The target is 6-carboxy-5,6,7,8-tetrahydropterin synthase from a Bdellovibrionales bacterium, although the sequence shown may be only one domain of it.

Target sequence: MTQGFKSSILCPMNSQGLFTLSTSFTFEAAHRLVHGYSGKCRNLHGHSFRITCSIEGSDLDQYGMVKDFAEFKVLKAWCKDHWDHATLLSESDTATIEFLTSTEQKFFCFKENPTSEVIARYLLKKSEELGFPLTSVTIDETCTHSCTIRR

Its site combines helical residues (Ala95, Thr96, Glu98, Phe99, Leu100, Ser102, Thr103), strand residues (Arg32, Thr87) and loop residues (Leu44, Glu104, Gln105).

The starting design is a 75-residue minibinder with no reliable placement on the target.

Starting sequence: GPEPELSPEALAMIQIVVQAARDKGMSPVDYIASLMARAKSPEARELLAQLLEAYVAFMGSDDDRERYRRLAAGS

Backbone model:
Amino acid sequence: MTQGFKSSILCPMNSQGLFTLSTSFTFEAAHRLVHGYSGKCRNLHGHSFRITCSIEGSDLDQYGMVKDFAEFKVLKAWCKDHWDHATLLSESDTATIEFLTSTEQKFFCFKENPTSEVIARYLLKKSEELGFPLTSVTIDETCTHSCTIRR
Amino acid sequence: GPEPELSPEALAMIQIVVQAARDKGMSPVDYIASLMARAKSPEARELLAQLLEAYVAFMGSDDDRERYRRLAAGS
Repeated sequence: MTQGFKSSILCPMNSQGLFTLSTSFTFEAAHRLVHGYSGKCRNLHGHSFRITCSIEGSDLDQYGMVKDFAEFKVLKAWCKDHWDHATLLSESDTATIEFLTSTEQKFFCFKENPTSEVIARYLLKKSEELGFPLTSVTIDETCTHSCTIRR
Repeated sequence: GPEPELSPEALAMIQIVVQAARDKGMSPVDYIASLMARAKSPEARELLAQLLEAYVAFMGSDDDRERYRRLAAGS
């Protein structure tokens, strides 16, 4: 299609606006880092993670929505099922994995140290696999520390 | 001033293993010792030994300390 009356006269960026839809939820998890990391880990116990998921769009459907907020429930449920009340670990932390396995505890392994960056990147990719690709993910690990990955 | 304390990670792991011992009707000392005996790797055995020592030092009853002394003397 070489042209039609769809045109840039719809004020670029602002004739419809760029909407950002966001939802937030929390889960409680511990995490443990390896690969020479030696920081004090007083913050691993009872650590609360807050996830903020966002989708951007400018096209509204017939109901005036960019995306139905109910669709975020799939990702929230996945996070609760796999990460809530779990210990997040690097897959190379074999001693901790053996310990948690033998005590029948919930854990989840990443290919890298479970930093906020790794967790955020994992969730961004998981959203694609679940058919609900996010534009950005923000992880708040503490009240003052956050990490955002954006597509 | 600074005071000696159990790291949050160690405390969390101790709480896990103590609860698991209770669920099995075992003392925490005996339960951790049983996990050490069945550990597949030296690293796992060392982790468990460190948790046992920390449990006895920071949270152990007189009975726990006596059990620990007997295990150390026998092994």

All structures and binding outcomes here are computational predictions, and none comes from an experiment. Each candidate makes one substitution in the parent, the best design so far, and is compared with it.

## Candidate 1: P8W

Does P8W, in the binder's first helix, compromise recognition of the target?

Prediction: Yes, recognition is compromised. Tryptophan offers far more surface than proline, but neither version has a dependable binding mode, so contacts cannot explain the loss. Pro8 stays.

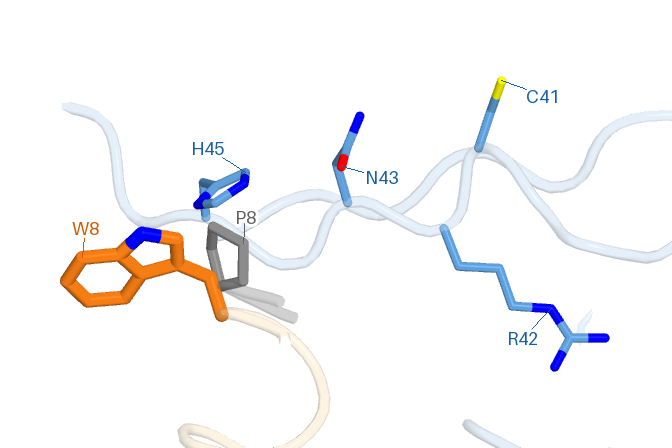
P8W with target Cys41, Arg42, Asn43 and His45, showing the old side chain in gray, the new one in orange and target residues in blue. Dashes in these pictures mark polar contacts in a single prediction; the discussion ignores those that don't recur across predictions.

## Candidate 2: A39H

What happens to affinity for the target when A39H is introduced into a binder loop?

Prediction: Affinity falls. A polar ring replaces a methyl group, but the binder's position is uncertain before and after, leaving the cause open. Ala39 stays.

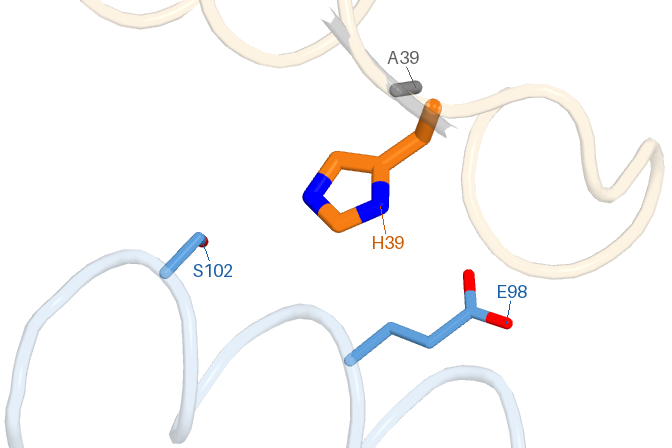
A39H with target Glu98 and Ser102.

## Candidate 3: M13F

What's the binding verdict on M13F, in the binder's first helix?

Prediction: Unfavorable, with weaker binding expected. A rigid aromatic ring may be harder to accommodate than flexible methionine, though there are no trustworthy contacts to confirm this. Met13 stays.

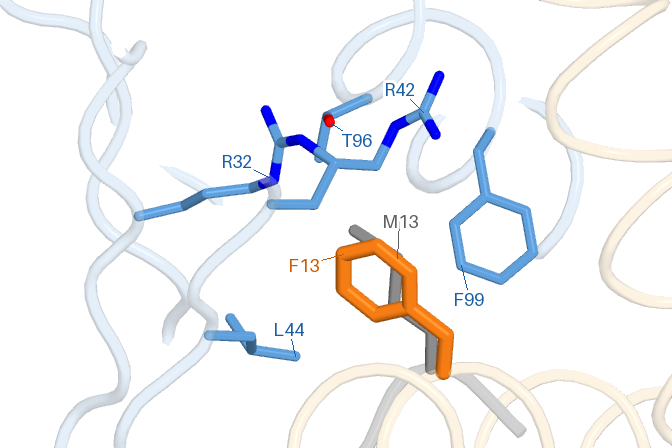
M13F with target Arg32, Arg42, Leu44, Thr96 and Phe99.

## Candidate 4: L51M

Does L51M, in the binder's third helix, compromise recognition of the target?

Prediction: Yes, recognition suffers. The side chain remains hydrophobic but loses its branch. Neither design docks convincingly, so the reason is unknown. Leu51 stays.

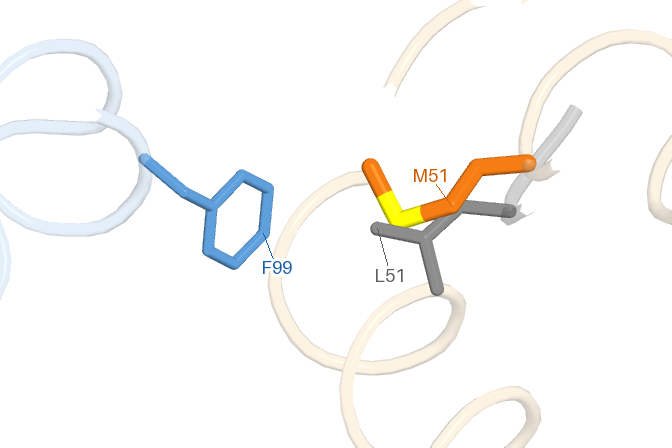
L51M with target Phe99.

## Candidate 5: K40Q

What happens to affinity when K40Q is introduced into a binder loop?

Prediction: Affinity holds steady. Exchanging a positive charge for a neutral amide leaves the binder's placement unresolved. The parent keeps Lys40.

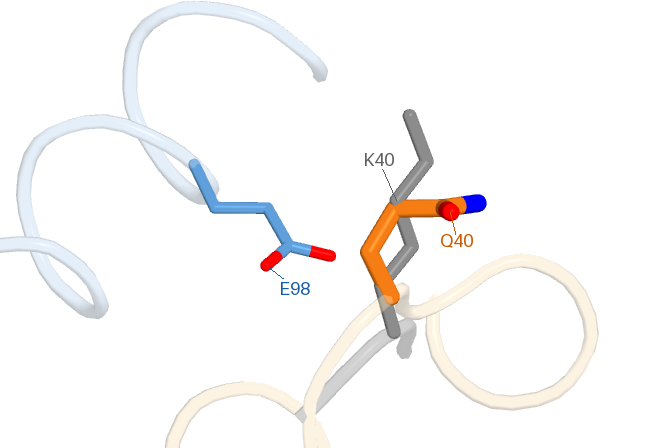
K40Q with target Glu98.

## Candidate 6: V17M

What's the binding verdict on V17M, in the binder's first helix?

Prediction: Unfavorable, with weaker modelled binding. Methionine is longer than valine and may need more room, but neither complex is defined well enough to show that. Val17 stays.

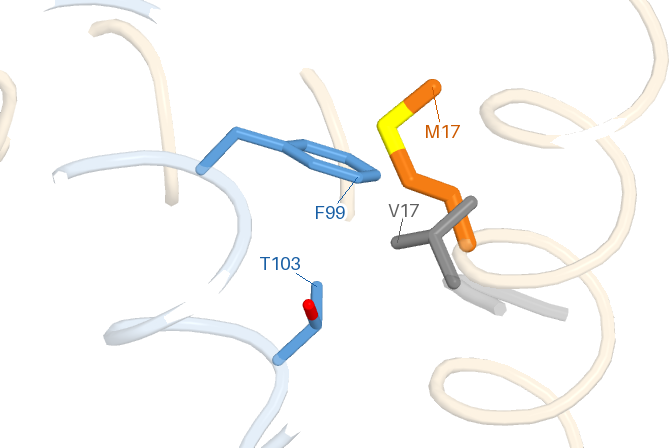
V17M with target Phe99 and Thr103.

## Candidate 7: I32L

Does I32L, in the binder's second helix, compromise recognition of the target?

Prediction: No, recognition improves. The binder now takes a well-defined position, yet its Leu32 makes no persistent contact with the target. Leucine generally suits helices better than isoleucine, so the benefit may come through the binder's own fold. I32L is carried forward.

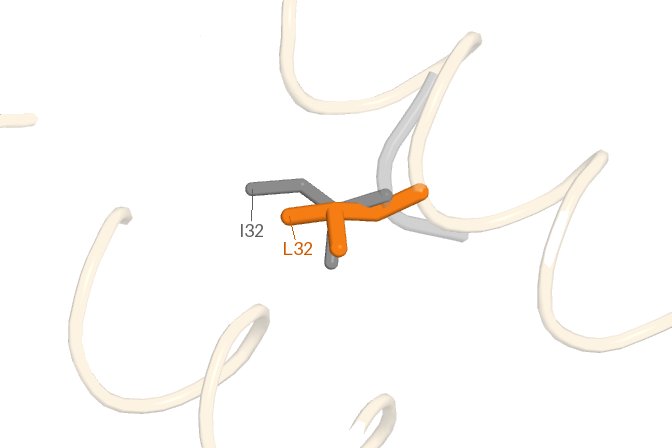
I32L, with no target residue near enough to be drawn.

## Candidate 8: E9Y

What happens to affinity when E9Y is introduced into the binder's first helix?

Prediction: Affinity is about the same. Binder Glu9 forms a salt bridge with target Arg32 and rests against Leu44. Tyrosine instead lies against target Arg32, Arg42 and Asn43 and hydrogen-bonds to Thr96, while binder Met13 loses its contact with target Leu44. The gains and losses appear to cancel, and the parent keeps Glu9.

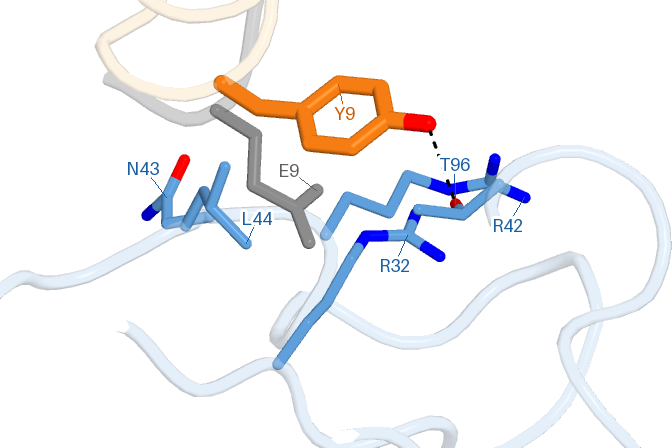
E9Y with target Arg32, Arg42, Asn43, Leu44 and Thr96.

## Candidate 9: A12F

What's the binding verdict on A12F, in the binder's first helix?

Prediction: Favorable, with stronger binding expected. Binder Ala12 only grazes target Leu44, whereas phenylalanine settles against both Leu44 and Ala30. The ring probably covers hydrophobic surface that a methyl group cannot reach. A12F joins I32L in the parent.

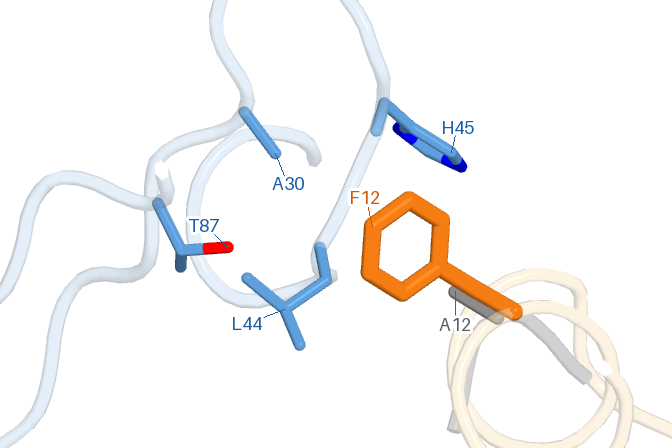
A12F with target Ala30, Leu44, His45 and Thr87.

## Candidate 10: V17L

Does V17L, in the binder's first helix, compromise recognition of the target?

Prediction: Yes, recognition is severely compromised. Binder Val17 sits against target Phe99, and with leucine the binder no longer docks reliably. Methionine also does worse here, in an earlier parent, which suggests that a hydrophobic side chain must be compact to fit this spot. Val17 stays.

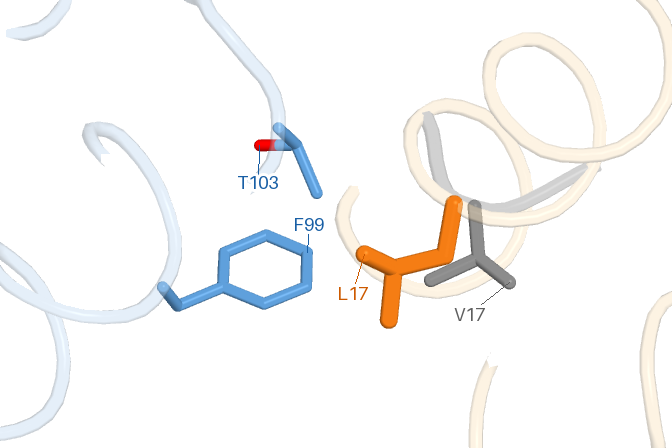
V17L laid onto the parent's pose, with target Phe99 and Thr103.

## Candidate 11: A20K

What happens to affinity when A20K is introduced into the binder's first helix?

Prediction: Affinity rises. Binder Ala20 has no lasting contact, but lysine lies along target Thr103 and forms a salt bridge with Glu104. Both parts of lysine seem useful: the hydrocarbon stem supplies packing, and the positive tip meets an acidic partner. A20K is carried forward.

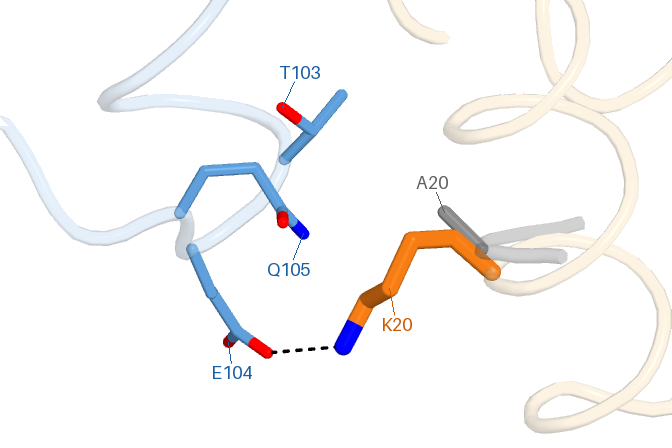
A20K with target Thr103, Glu104 and Gln105.

## Candidate 12: I16E

What's the binding verdict on I16E, in the binder's first helix?

Prediction: Strongly unfavorable, with much weaker binding expected. Binder Ile16 nestles against target Phe99, Thr103 and Gln105, while the glutamate variant has no dependable placement. A likely cause is the cost of burying a charge where a hydrophobic side chain meets an aromatic ring. Ile16 stays.

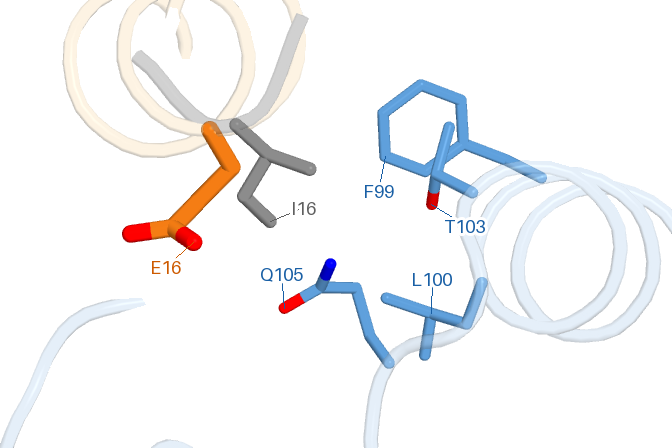
I16E laid onto the parent's pose, with target Phe99, Leu100, Thr103 and Gln105.

## Candidate 13: L47H

Does L47H, in the binder's third helix, compromise recognition of the target?

Prediction: Yes, recognition is compromised. Binder Leu47 fits against target Ala95, which histidine only brushes. Binder Ser41 also loses its hydrogen bond to target Glu98. A polar ring is probably a poorer match for alanine's methyl group and may unsettle the nearby binder loop. Leu47 stays.

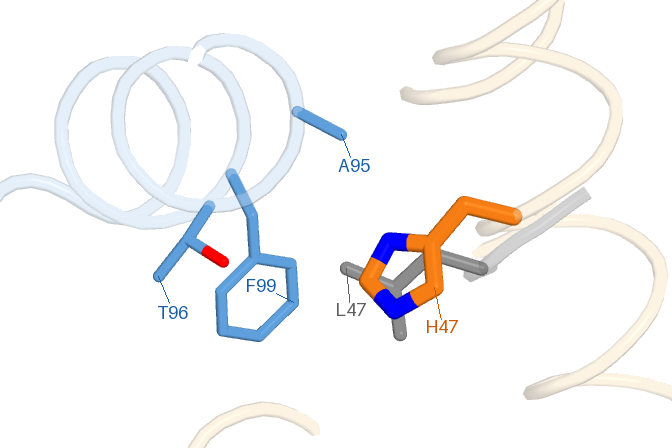
L47H with target Ala95, Thr96 and Phe99.

## Candidate 14: E5I

What happens to affinity when E5I is introduced into the loop near the binder's N-terminus?

Prediction: Affinity holds steady. Neither glutamate nor isoleucine engages the target consistently, which may be why so large a change in chemistry matters so little. Glu5 stays.

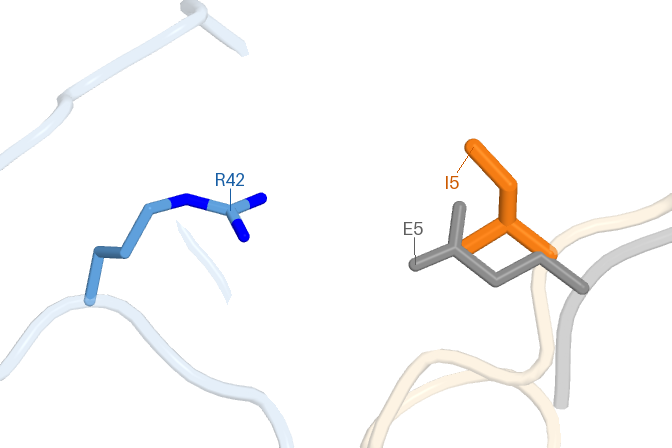
E5I with target Arg42.

## Candidate 15: A39Y

What's the binding verdict on A39Y, in a binder loop?

Prediction: Strongly unfavorable, with much weaker modelled binding. Binder Ala39 hardly reaches target Glu98. Tyrosine presses against target Glu98, Phe99 and Ser102, hydrogen-bonding to Ser102 and to the backbone of the other two. However, binder Lys40 loses both its backbone hydrogen bond and its packing with target Glu98.

The new contacts apparently cannot make up for that loss. Together with the A39H result, this suggests that bulky rings suit the position poorly. Ala39 stays.

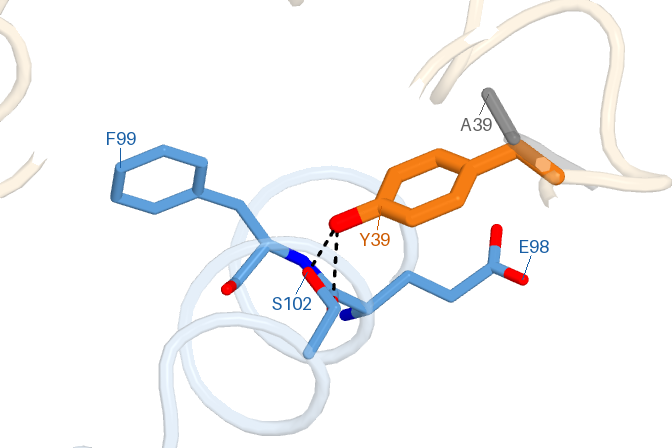
A39Y with target Glu98, Phe99 and Ser102.

## Candidate 16: L47M

Does L47M, in the binder's third helix, compromise recognition of the target?

Prediction: No, recognition is essentially unaffected. Methionine preserves leucine's contact with target Ala95 and adds one with Phe99, to no clear benefit. Set beside L47H, this suggests that hydrophobic contact with Ala95 is what counts here. The parent keeps Leu47.

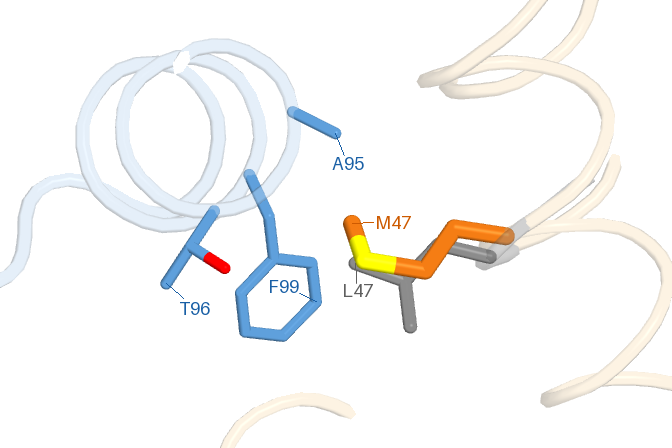
L47M with target Ala95, Thr96 and Phe99.

## Candidate 17: E9L

What happens to affinity when E9L is introduced into the binder's first helix?

Prediction: Affinity shows no real change. In this parent, binder Glu9 forms a salt bridge with target Arg32, touches Arg42 and Leu44, and hydrogen-bonds to the Leu44 backbone. Leucine offers only packing, against Arg32 and Leu44.

Elsewhere, binder Met13 trades target Leu44 for Thr96, binder Phe12 loses target Ala30, and binder Tyr31 loses target Thr103. The contacts do not readily explain the even outcome, but the salt bridge appears dispensable. Glu9 stays.

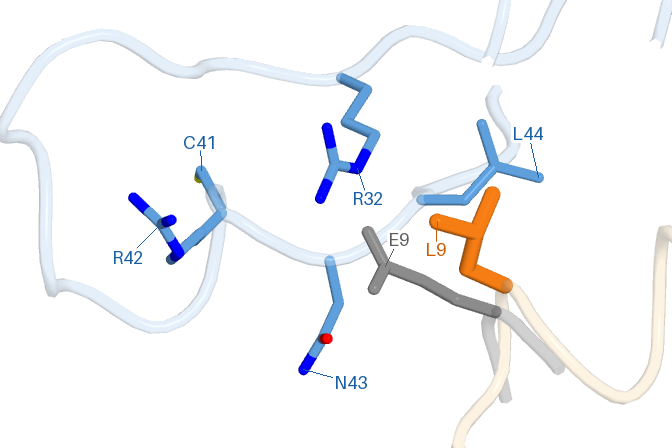
E9L with target Arg32, Cys41, Arg42, Asn43 and Leu44.

## Candidate 18: A44R

What's the binding verdict on A44R, in the binder's third helix?

Prediction: Strongly unfavorable, with much weaker binding expected. Binder Ala44 lies against target Glu98. Although arginine could in principle pair with that acid, the variant loses its defined position on the target. There is probably too little room for a long side chain, even one of complementary charge. Ala44 stays.

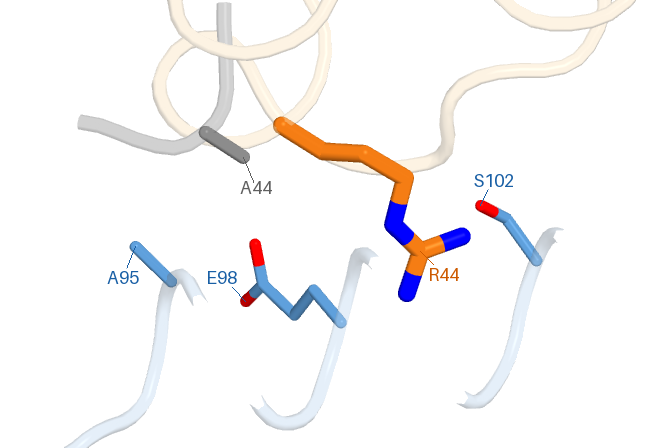
A44R with target Ala95, Glu98 and Ser102.

## Candidate 19: E9Y

Does E9Y compromise recognition of the target when the binder's first helix already carries Phe12 and Lys20?

Prediction: No, recognition improves. Tyrosine gives up glutamate's salt bridge to target Arg32, its contact with Arg42 and its hydrogen bond to the Leu44 backbone. In return, it lies against target Arg32, Leu44 and Thr96 and hydrogen-bonds to Thr96. Binder Phe12 loses target Ala30, and binder Met13 loses target Leu44.

In candidate 8, tyrosine reaches Thr96 without Leu44, and in candidate 17, leucine reaches Leu44 without Thr96. Engaging both target residues may be what pays off. The parent has gained A12F and A20K since candidate 8, so neither alone can be credited with the different response. E9Y is carried forward.

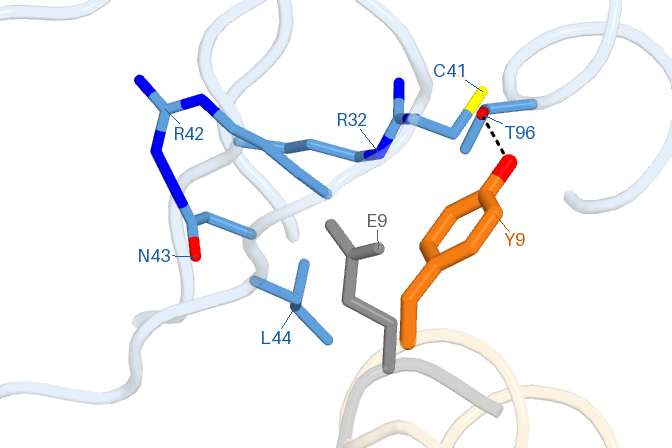
E9Y with target Arg32, Cys41, Arg42, Asn43, Leu44 and Thr96.

## The resulting design

The best design overall is candidate 19, which carries E9Y, A12F, A20K and I32L. It is predicted to bind far better than the starting design, and its interface is modelled with confidence.

Final sequence: GPEPELSPYALFMIQIVVQKARDKGMSPVDYLASLMARAKSPEARELLAQLLEAYVAFMGSDDDRERYRRLAAGS

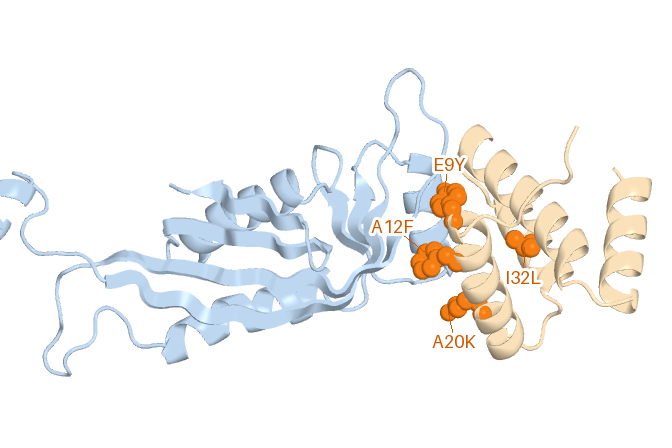
The whole final complex, with the target in pale blue, the binder in pale orange and the side chains that differ from the start as orange spheres.

## What this target wants from a binder

The predictions favor a hydrophobic cluster around target Phe99, supplied by binder Met13, Ile16, Val17, Leu48 and Leu51. Shape seems to matter as much as hydrophobicity, since valine is preferred to both leucine and methionine at binder position 17. Nearby, either leucine or methionine at binder position 47 can cover target Ala95.

Along the binder's first helix, the predictions favor an aromatic ring at position 12, which in the final design meets target Leu44 and Leu100, and a long, positive side chain at position 20 for target Thr103 and Glu104. With those present, tyrosine at binder position 9 is favored, spanning target Arg32, Leu44 and Thr96. Leucine is preferred at binder position 32, apparently for an indirect reason.

Target Glu98 is held by hydrogen bonds from the binder's Lys40 backbone and Ser41, with binder Ala44 close against it. Small side chains at binder positions 39 and 44 appear to preserve this arrangement.

The predictions weigh most heavily against a negative charge at binder position 16, extra length at 17, and bulk at 39 or 44, even when that bulk offers new hydrogen bonds or an opposite charge. They also disfavor histidine at binder position 47 and, on evidence from the starting design alone, P8W, M13F and L51M.